Interviewer: What chemical problem does this site on methyltransferase type 12 pose?

Designer: It is mostly loops, with aromatic and aliphatic side chains scattered among acids and bases. A binder has to cover the greasy patches while accommodating both kinds of charge. All structures and binding changes here are computed predictions, not measurements.

Interviewer: The target sequence is: MDRRQKIVSGIDLRNSVGIEIGALDKPIVRRADGEIIYVDFSTTEDLIKKYHSDPSVNIENIVDVNAIWGKNTLLQAIGGKKVDYIVASHVIEHVPDLITWLAELRESLNSNGSIRLAIPDRRFTFDYLRHETQLKDVLAAYAVKARVPQPQQLLDHLLGTSVVDIVAAWEGKIDPACLKKHATVPQALNTTQDMITNGTYHDVHCWIFTPLSFAQLFLELAENGLVNLACDNFTETQEYTYEFFVSLKPSDDKQYIVESWVRMIEAVNDHIPGSSSQQLVVANKQIETLRGELKEEMRKRLLSEDMTKEVRSMLHHAENQIHALKGSTSWRVTSPLRVVGNLIRRQWR

The starting minibinder, our first parent sequence, is: MSFLEEVLKEFKEKAREFIKEFGIDLSEEDLEEAAERLKEWLKMSYESEEQLEEPKDNLSFSRDDENGILKASLGMVEYWFGADGEVTVQAAMR

Where does the binder variant N58->Y/W80->H land relative to it?

Designer: On par in predicted binding, so the parent sequence stays. In the binder's third helix, Y58 keeps the contact with target K26 and also reaches target P27, hydrogen bonding to its backbone. On the third strand, the smaller H80 loses tryptophan's contact with target V163, and binder S60 and Q90 lose hydrogen bonds. Gains and losses may cancel.

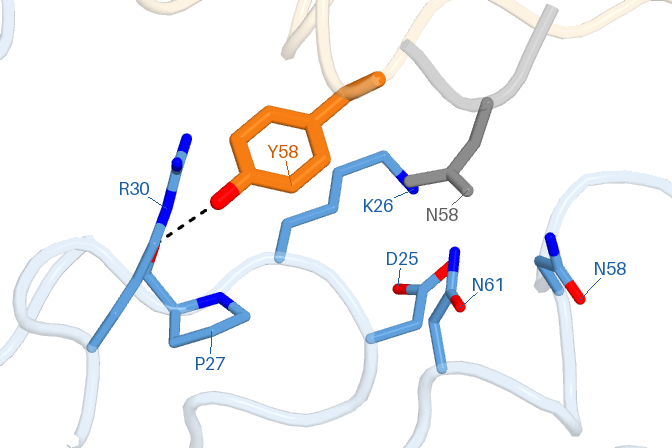
N58->Y, with the old side chain gray, the new one orange, and target residues including K26 and P27 blue. In every panel, a dashed line is a polar contact in that particular model; the text follows the consensus of the predictions, so the two can differ.

Interviewer: What happens to binding with Q51->E/V77->Y?

Designer: Predicted binding increases, and both edits carry forward. In the third helix, Q51 only grazes target D2, whereas E51 rests against it and hydrogen bonds to the backbone of target R3. On the third strand, V77 hardly reaches target Y242, but Y77 meets target I166, T241 and Y242. The larger ring plausibly covers surface that valine leaves open, though either edit could account for the gain.

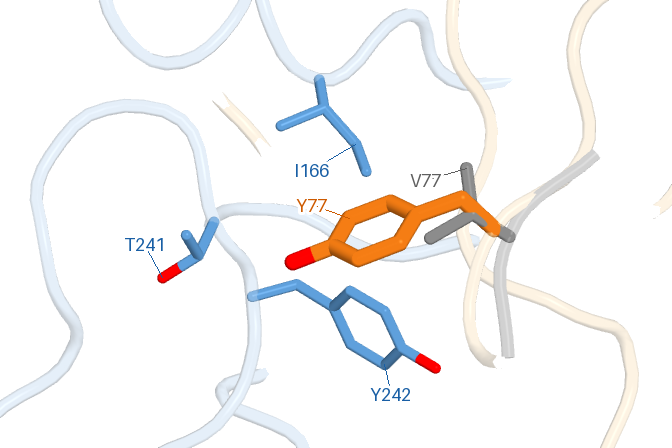
V77->Y beside target I166, T241 and Y242.

Interviewer: Might the M93->H variant be expected to bind more poorly?

Designer: No, it is predicted to bind better, and becomes the parent sequence. Methionine in this binder loop touches target F126 and H182, while histidine has no lasting partner. Elsewhere, binder N58 gains a hydrogen bond to target D25, and binder E47 loses some contact with target M1. These contacts do not clearly explain the improvement.

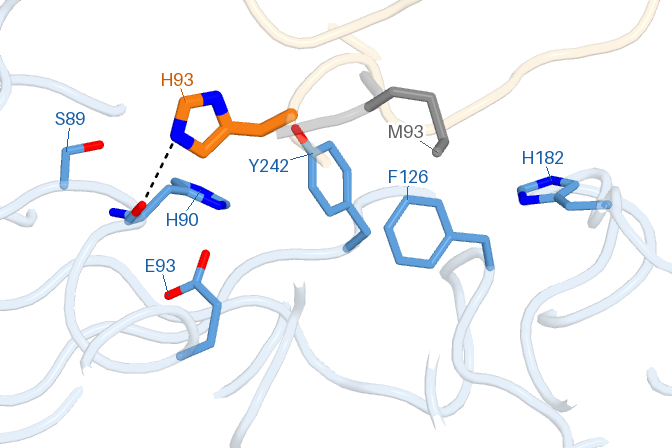
M93->H amid target residues including F126, H182 and Y242.

Interviewer: How does E51->Y/M76->S compare with the parent sequence in affinity?

Designer: It falls short in the prediction and is set aside. Binder M76, in a loop, lies against target R3, H90 and Y242. Serine keeps the backbone hydrogen bond to Y242 and bonds to R3, but loses H90. Binder Y51 also bonds to R3, and trades target D2 for R4, while binder E47 and N58 lose hydrogen bonds. Less nonpolar coverage at 76 could be the cost, as could losing the acid at 51.

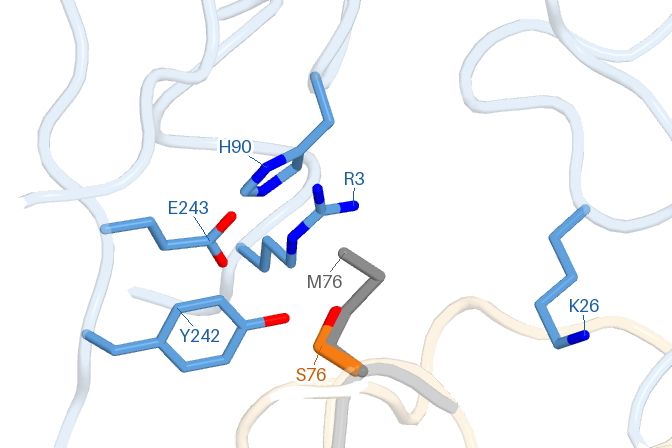
M76->S with target R3, H90, Y242 and their neighbours.

Interviewer: Where does E51->R/V89->L land?

Designer: Below the parent sequence in modelled binding, so neither edit stays. On the fourth strand, L89 preserves valine's backbone hydrogen bonds to target D165 and I166 and its fit against I166. Binder R51 still touches target D2 but loses the bond to the backbone of target R3, and several other hydrogen bonds come and go. A positive charge may be unwelcome near target R3 and R4, although leucine's extra bulk could also matter.

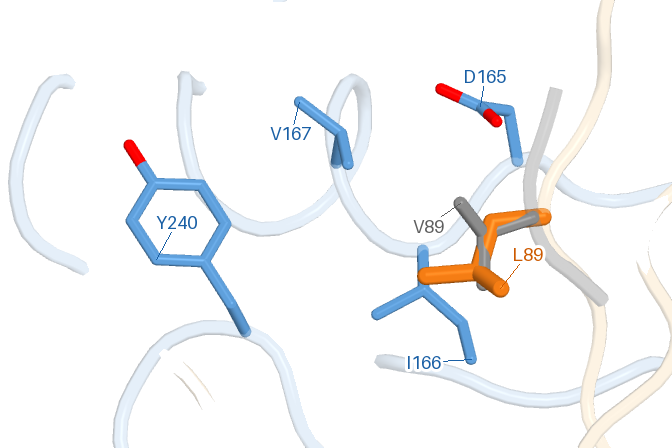
V89->L alongside target D165, I166, V167 and Y240.

Interviewer: If D57->E/S62->D is introduced, what happens to binding?

Designer: Computed binding stays put, as does the parent sequence. In the third helix, the longer E57 keeps its backbone hydrogen bond to target N58 and adds a bond to target N61. On the first strand, D62 sits against target P55 just as serine does. The extra hydrogen bond may do little more than replace one with water.

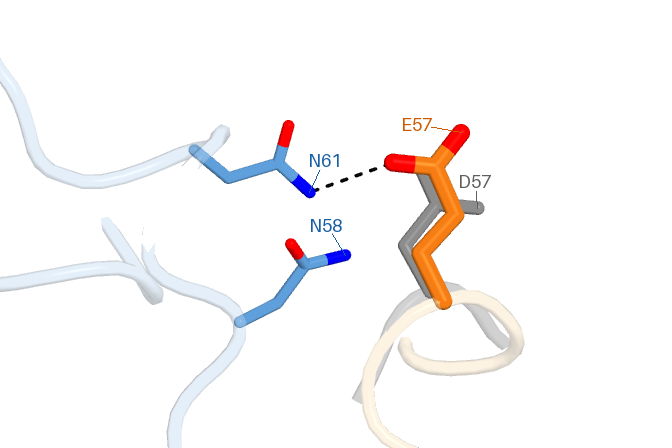
D57->E near target N58 and N61.

Interviewer: Might M76->R bind the target more poorly?

Designer: Yes, poorer binding is expected, so methionine stays. Arginine keeps the backbone hydrogen bond to target Y242, but loses target H90 and brings its positive charge close to target R3. Because this edit comes alone, the loss belongs to position 76, and charge repulsion is a likely contributor.

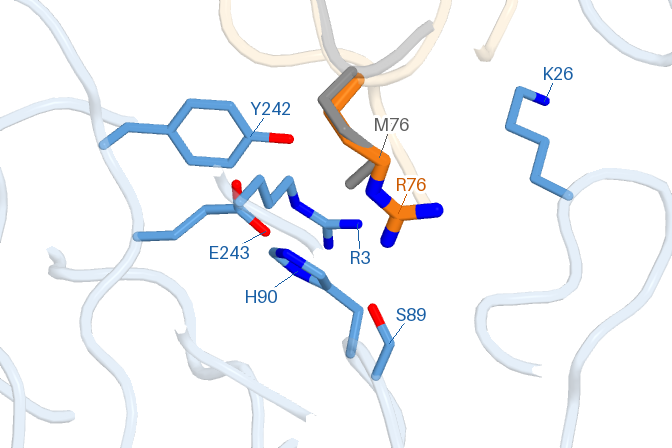
M76->R among target residues including R3, H90 and Y242.

Interviewer: How does H93->P compare in affinity?

Designer: Its predicted affinity closely matches that of the parent sequence, which keeps H93. Histidine has no steady partner, and proline only brushes target S56 and F126. That suggests the earlier gain at this loop position owes more to removing methionine than to any special chemistry of histidine.

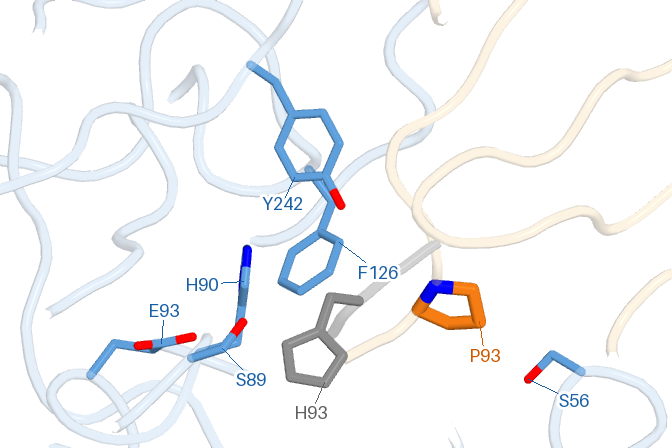
H93->P with target S56, F126 and surrounding residues.

Interviewer: Where does M44->V/W80->Y stand against the parent sequence?

Designer: Below it, by prediction, and it is dropped. In the second helix, V44 still meets target Y240, as methionine does. Binder Y80 loses target V163, and hydrogen bonds from binder N58 and Q90 disappear. Both smaller rings at 80 thus lose V163, suggesting that tryptophan's reach is useful. But the histidine variant holds level with a different companion edit, so the shorter side chain at 44 may share the blame.

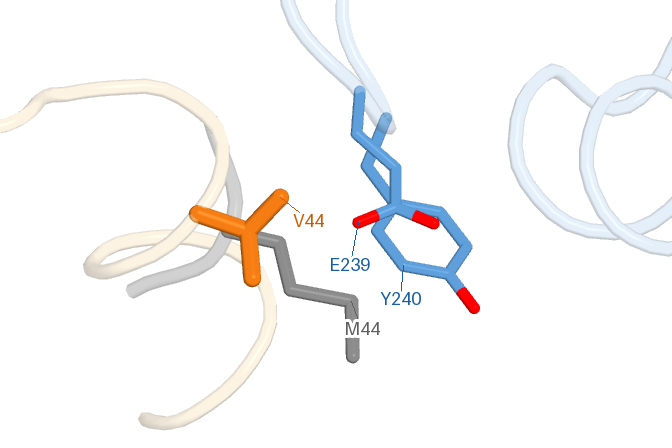
M44->V next to target E239 and Y240.

Interviewer: What does W41->L/P55->Y do to binding?

Designer: Modelled binding increases, making this the parent sequence. In the second helix, L41 only skims target V167, which tryptophan contacts more fully. In the third helix, Y55 lies against target K26, where proline has no steady contact. Binder E47 gains contact with target D2, though it and binder V89 each lose a hydrogen bond. An aromatic ring suits lysine's long hydrocarbon stem and may outweigh those losses, but neither edit is seen alone.

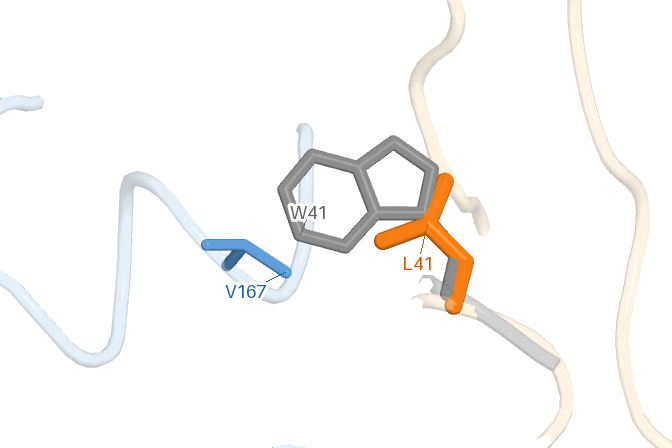
W41->L beside target V167.

Interviewer: Would N58->D be expected to weaken binding?

Designer: No, predicted binding is similar, and the binder keeps N58. Asparagine hydrogen bonds to target D25 and touches target K26. Aspartate forms a salt bridge with K26 but faces the like charge of D25, and binder Y55 loses its contact with K26. With opposite charges adjacent on the target, attraction and repulsion probably offset each other.

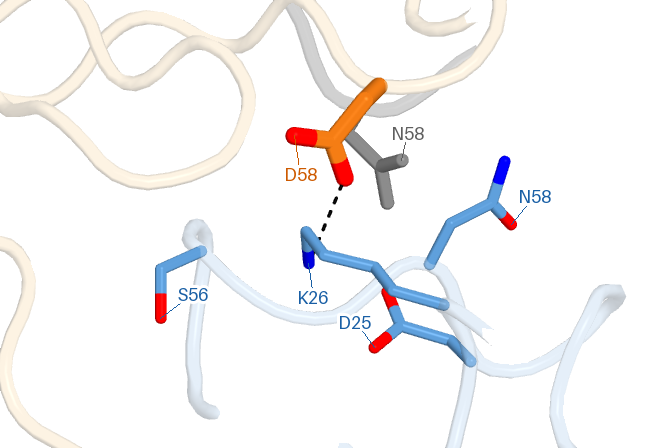
N58->D with target D25, K26, S56 and N58.

Interviewer: How does the affinity of E47->D/D57->E compare?

Designer: It is computed to match the parent sequence closely, so neither edit is kept. In its binder loop, E47 touches target M1 and D2 and hydrogen bonds to target Q238. The shorter D47 keeps that bond and exchanges the other contacts for a bond to the backbone of M1. Binder E57 again reaches target N61. Either acid seems acceptable at both positions.

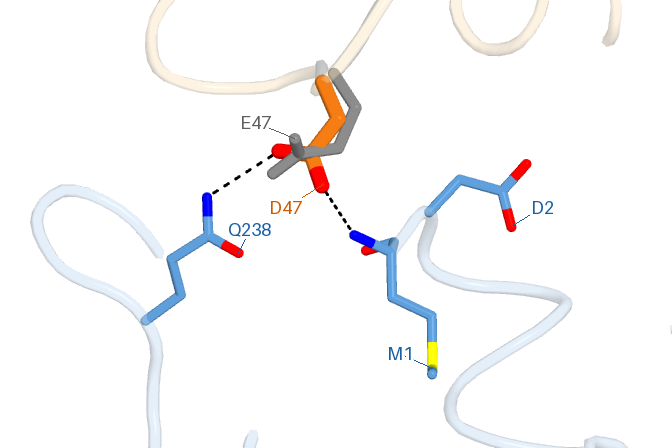
E47->D near target M1, D2 and Q238.

Interviewer: Where does M76->D/H93->I land?

Designer: Level in predicted binding, leaving the parent sequence unchanged. Binder D76 forms a salt bridge with target R3, but loses target H90 and sits near the negative target E243. Binder I93 nestles against target T125, F126, H205 and Y242, where histidine makes only glancing contact. Binder R94 also gains contact with target Y51 and a salt bridge with target D54. One edit could be masking the other's cost.

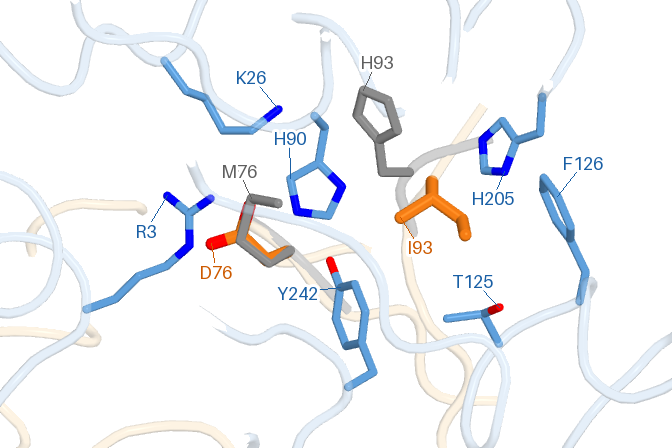
M76->D/H93->I with target residues including R3, H90, F126, H205 and Y242.

Interviewer: What happens to binding with E51->D?

Designer: It is predicted to hold steady, and E51 remains. Aspartate still touches target D2, now with their like charges close, and loses the hydrogen bond to the backbone of target R3. Meanwhile binder E54 leaves the vicinity of D2 and forms a salt bridge with target R30, which may compensate.

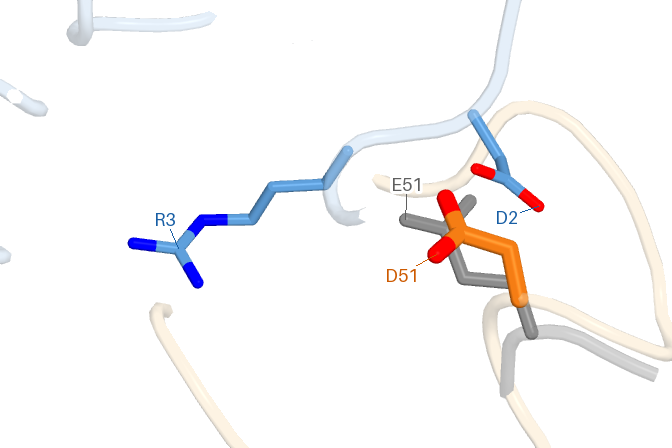
E51->D beside target D2 and R3.

Interviewer: Might N58->Y/H93->P bind more poorly?

Designer: No, similar binding is expected, and the parent sequence stands. Binder Y58 spreads further than asparagine, across target D25, K26, N58 and N61, hydrogen bonding to N61 and the backbone of D25. Binder P93, like histidine, scarcely reaches target F126. The broader contact at 58 brings no evident benefit.

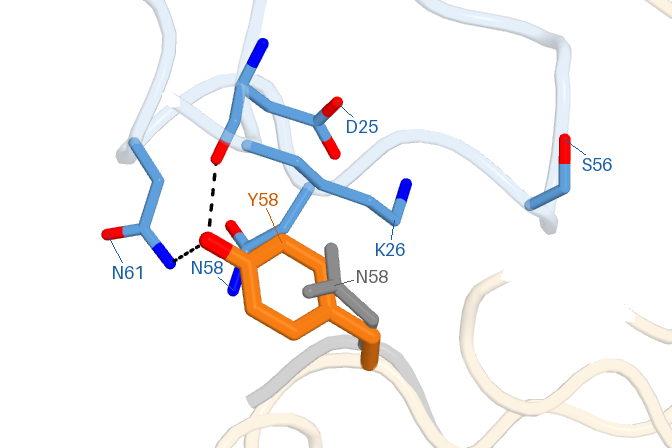
N58->Y among target D25, K26, S56, N58 and N61.

Interviewer: Which variant ranks best overall?

Designer: The one carrying W41->L/Q51->E/P55->Y/V77->Y/M93->H, which has a confidently modelled interface and is predicted to bind far better than the start. Its sequence is: MSFLEEVLKEFKEKAREFIKEFGIDLSEEDLEEAAERLKELLKMSYESEEELEEYKDNLSFSRDDENGILKASLGMYEYWFGADGEVTVQAAHR

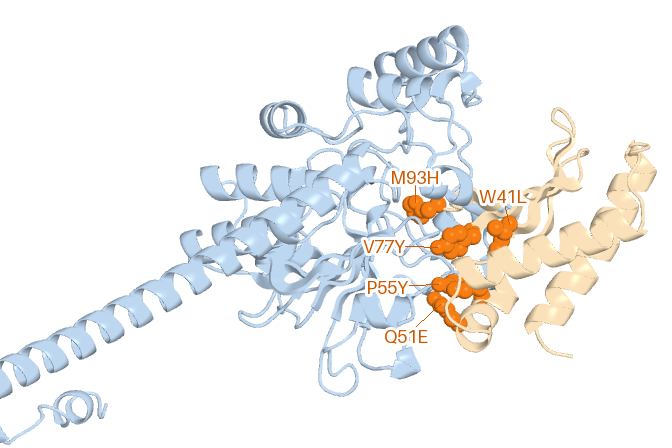
The whole final complex, with the target pale blue, the binder pale orange, and side chains that differ from the start as orange spheres.

Interviewer: So what does this target want from a binder?

Designer: The predictions favor large nonpolar or aromatic side chains over its hydrophobic patches: binder M76 and Y77 around target Y242, binder M44 against target Y240, and binder W80 against target V163. Beside these, binder V89 and Q90 hydrogen bond to the target backbone at I166 and V164. On the binder's third helix, they favor an acid at 51 near target R3 and tyrosine at 55 against target K26. Most of these preferences come from paired edits, so individual credit is uncertain.

Binder positions 47, 57, 58 and 62 appear tolerant, and 93 fares better with histidine or proline than with methionine. The clearest thing to avoid is a positive charge at 76, beside target R3. More tentatively, avoid arginine or tyrosine at 51, serine at 76, and shrinking 44 and 80 together. A new salt bridge offers little predicted gain when the same side chain also meets a like charge.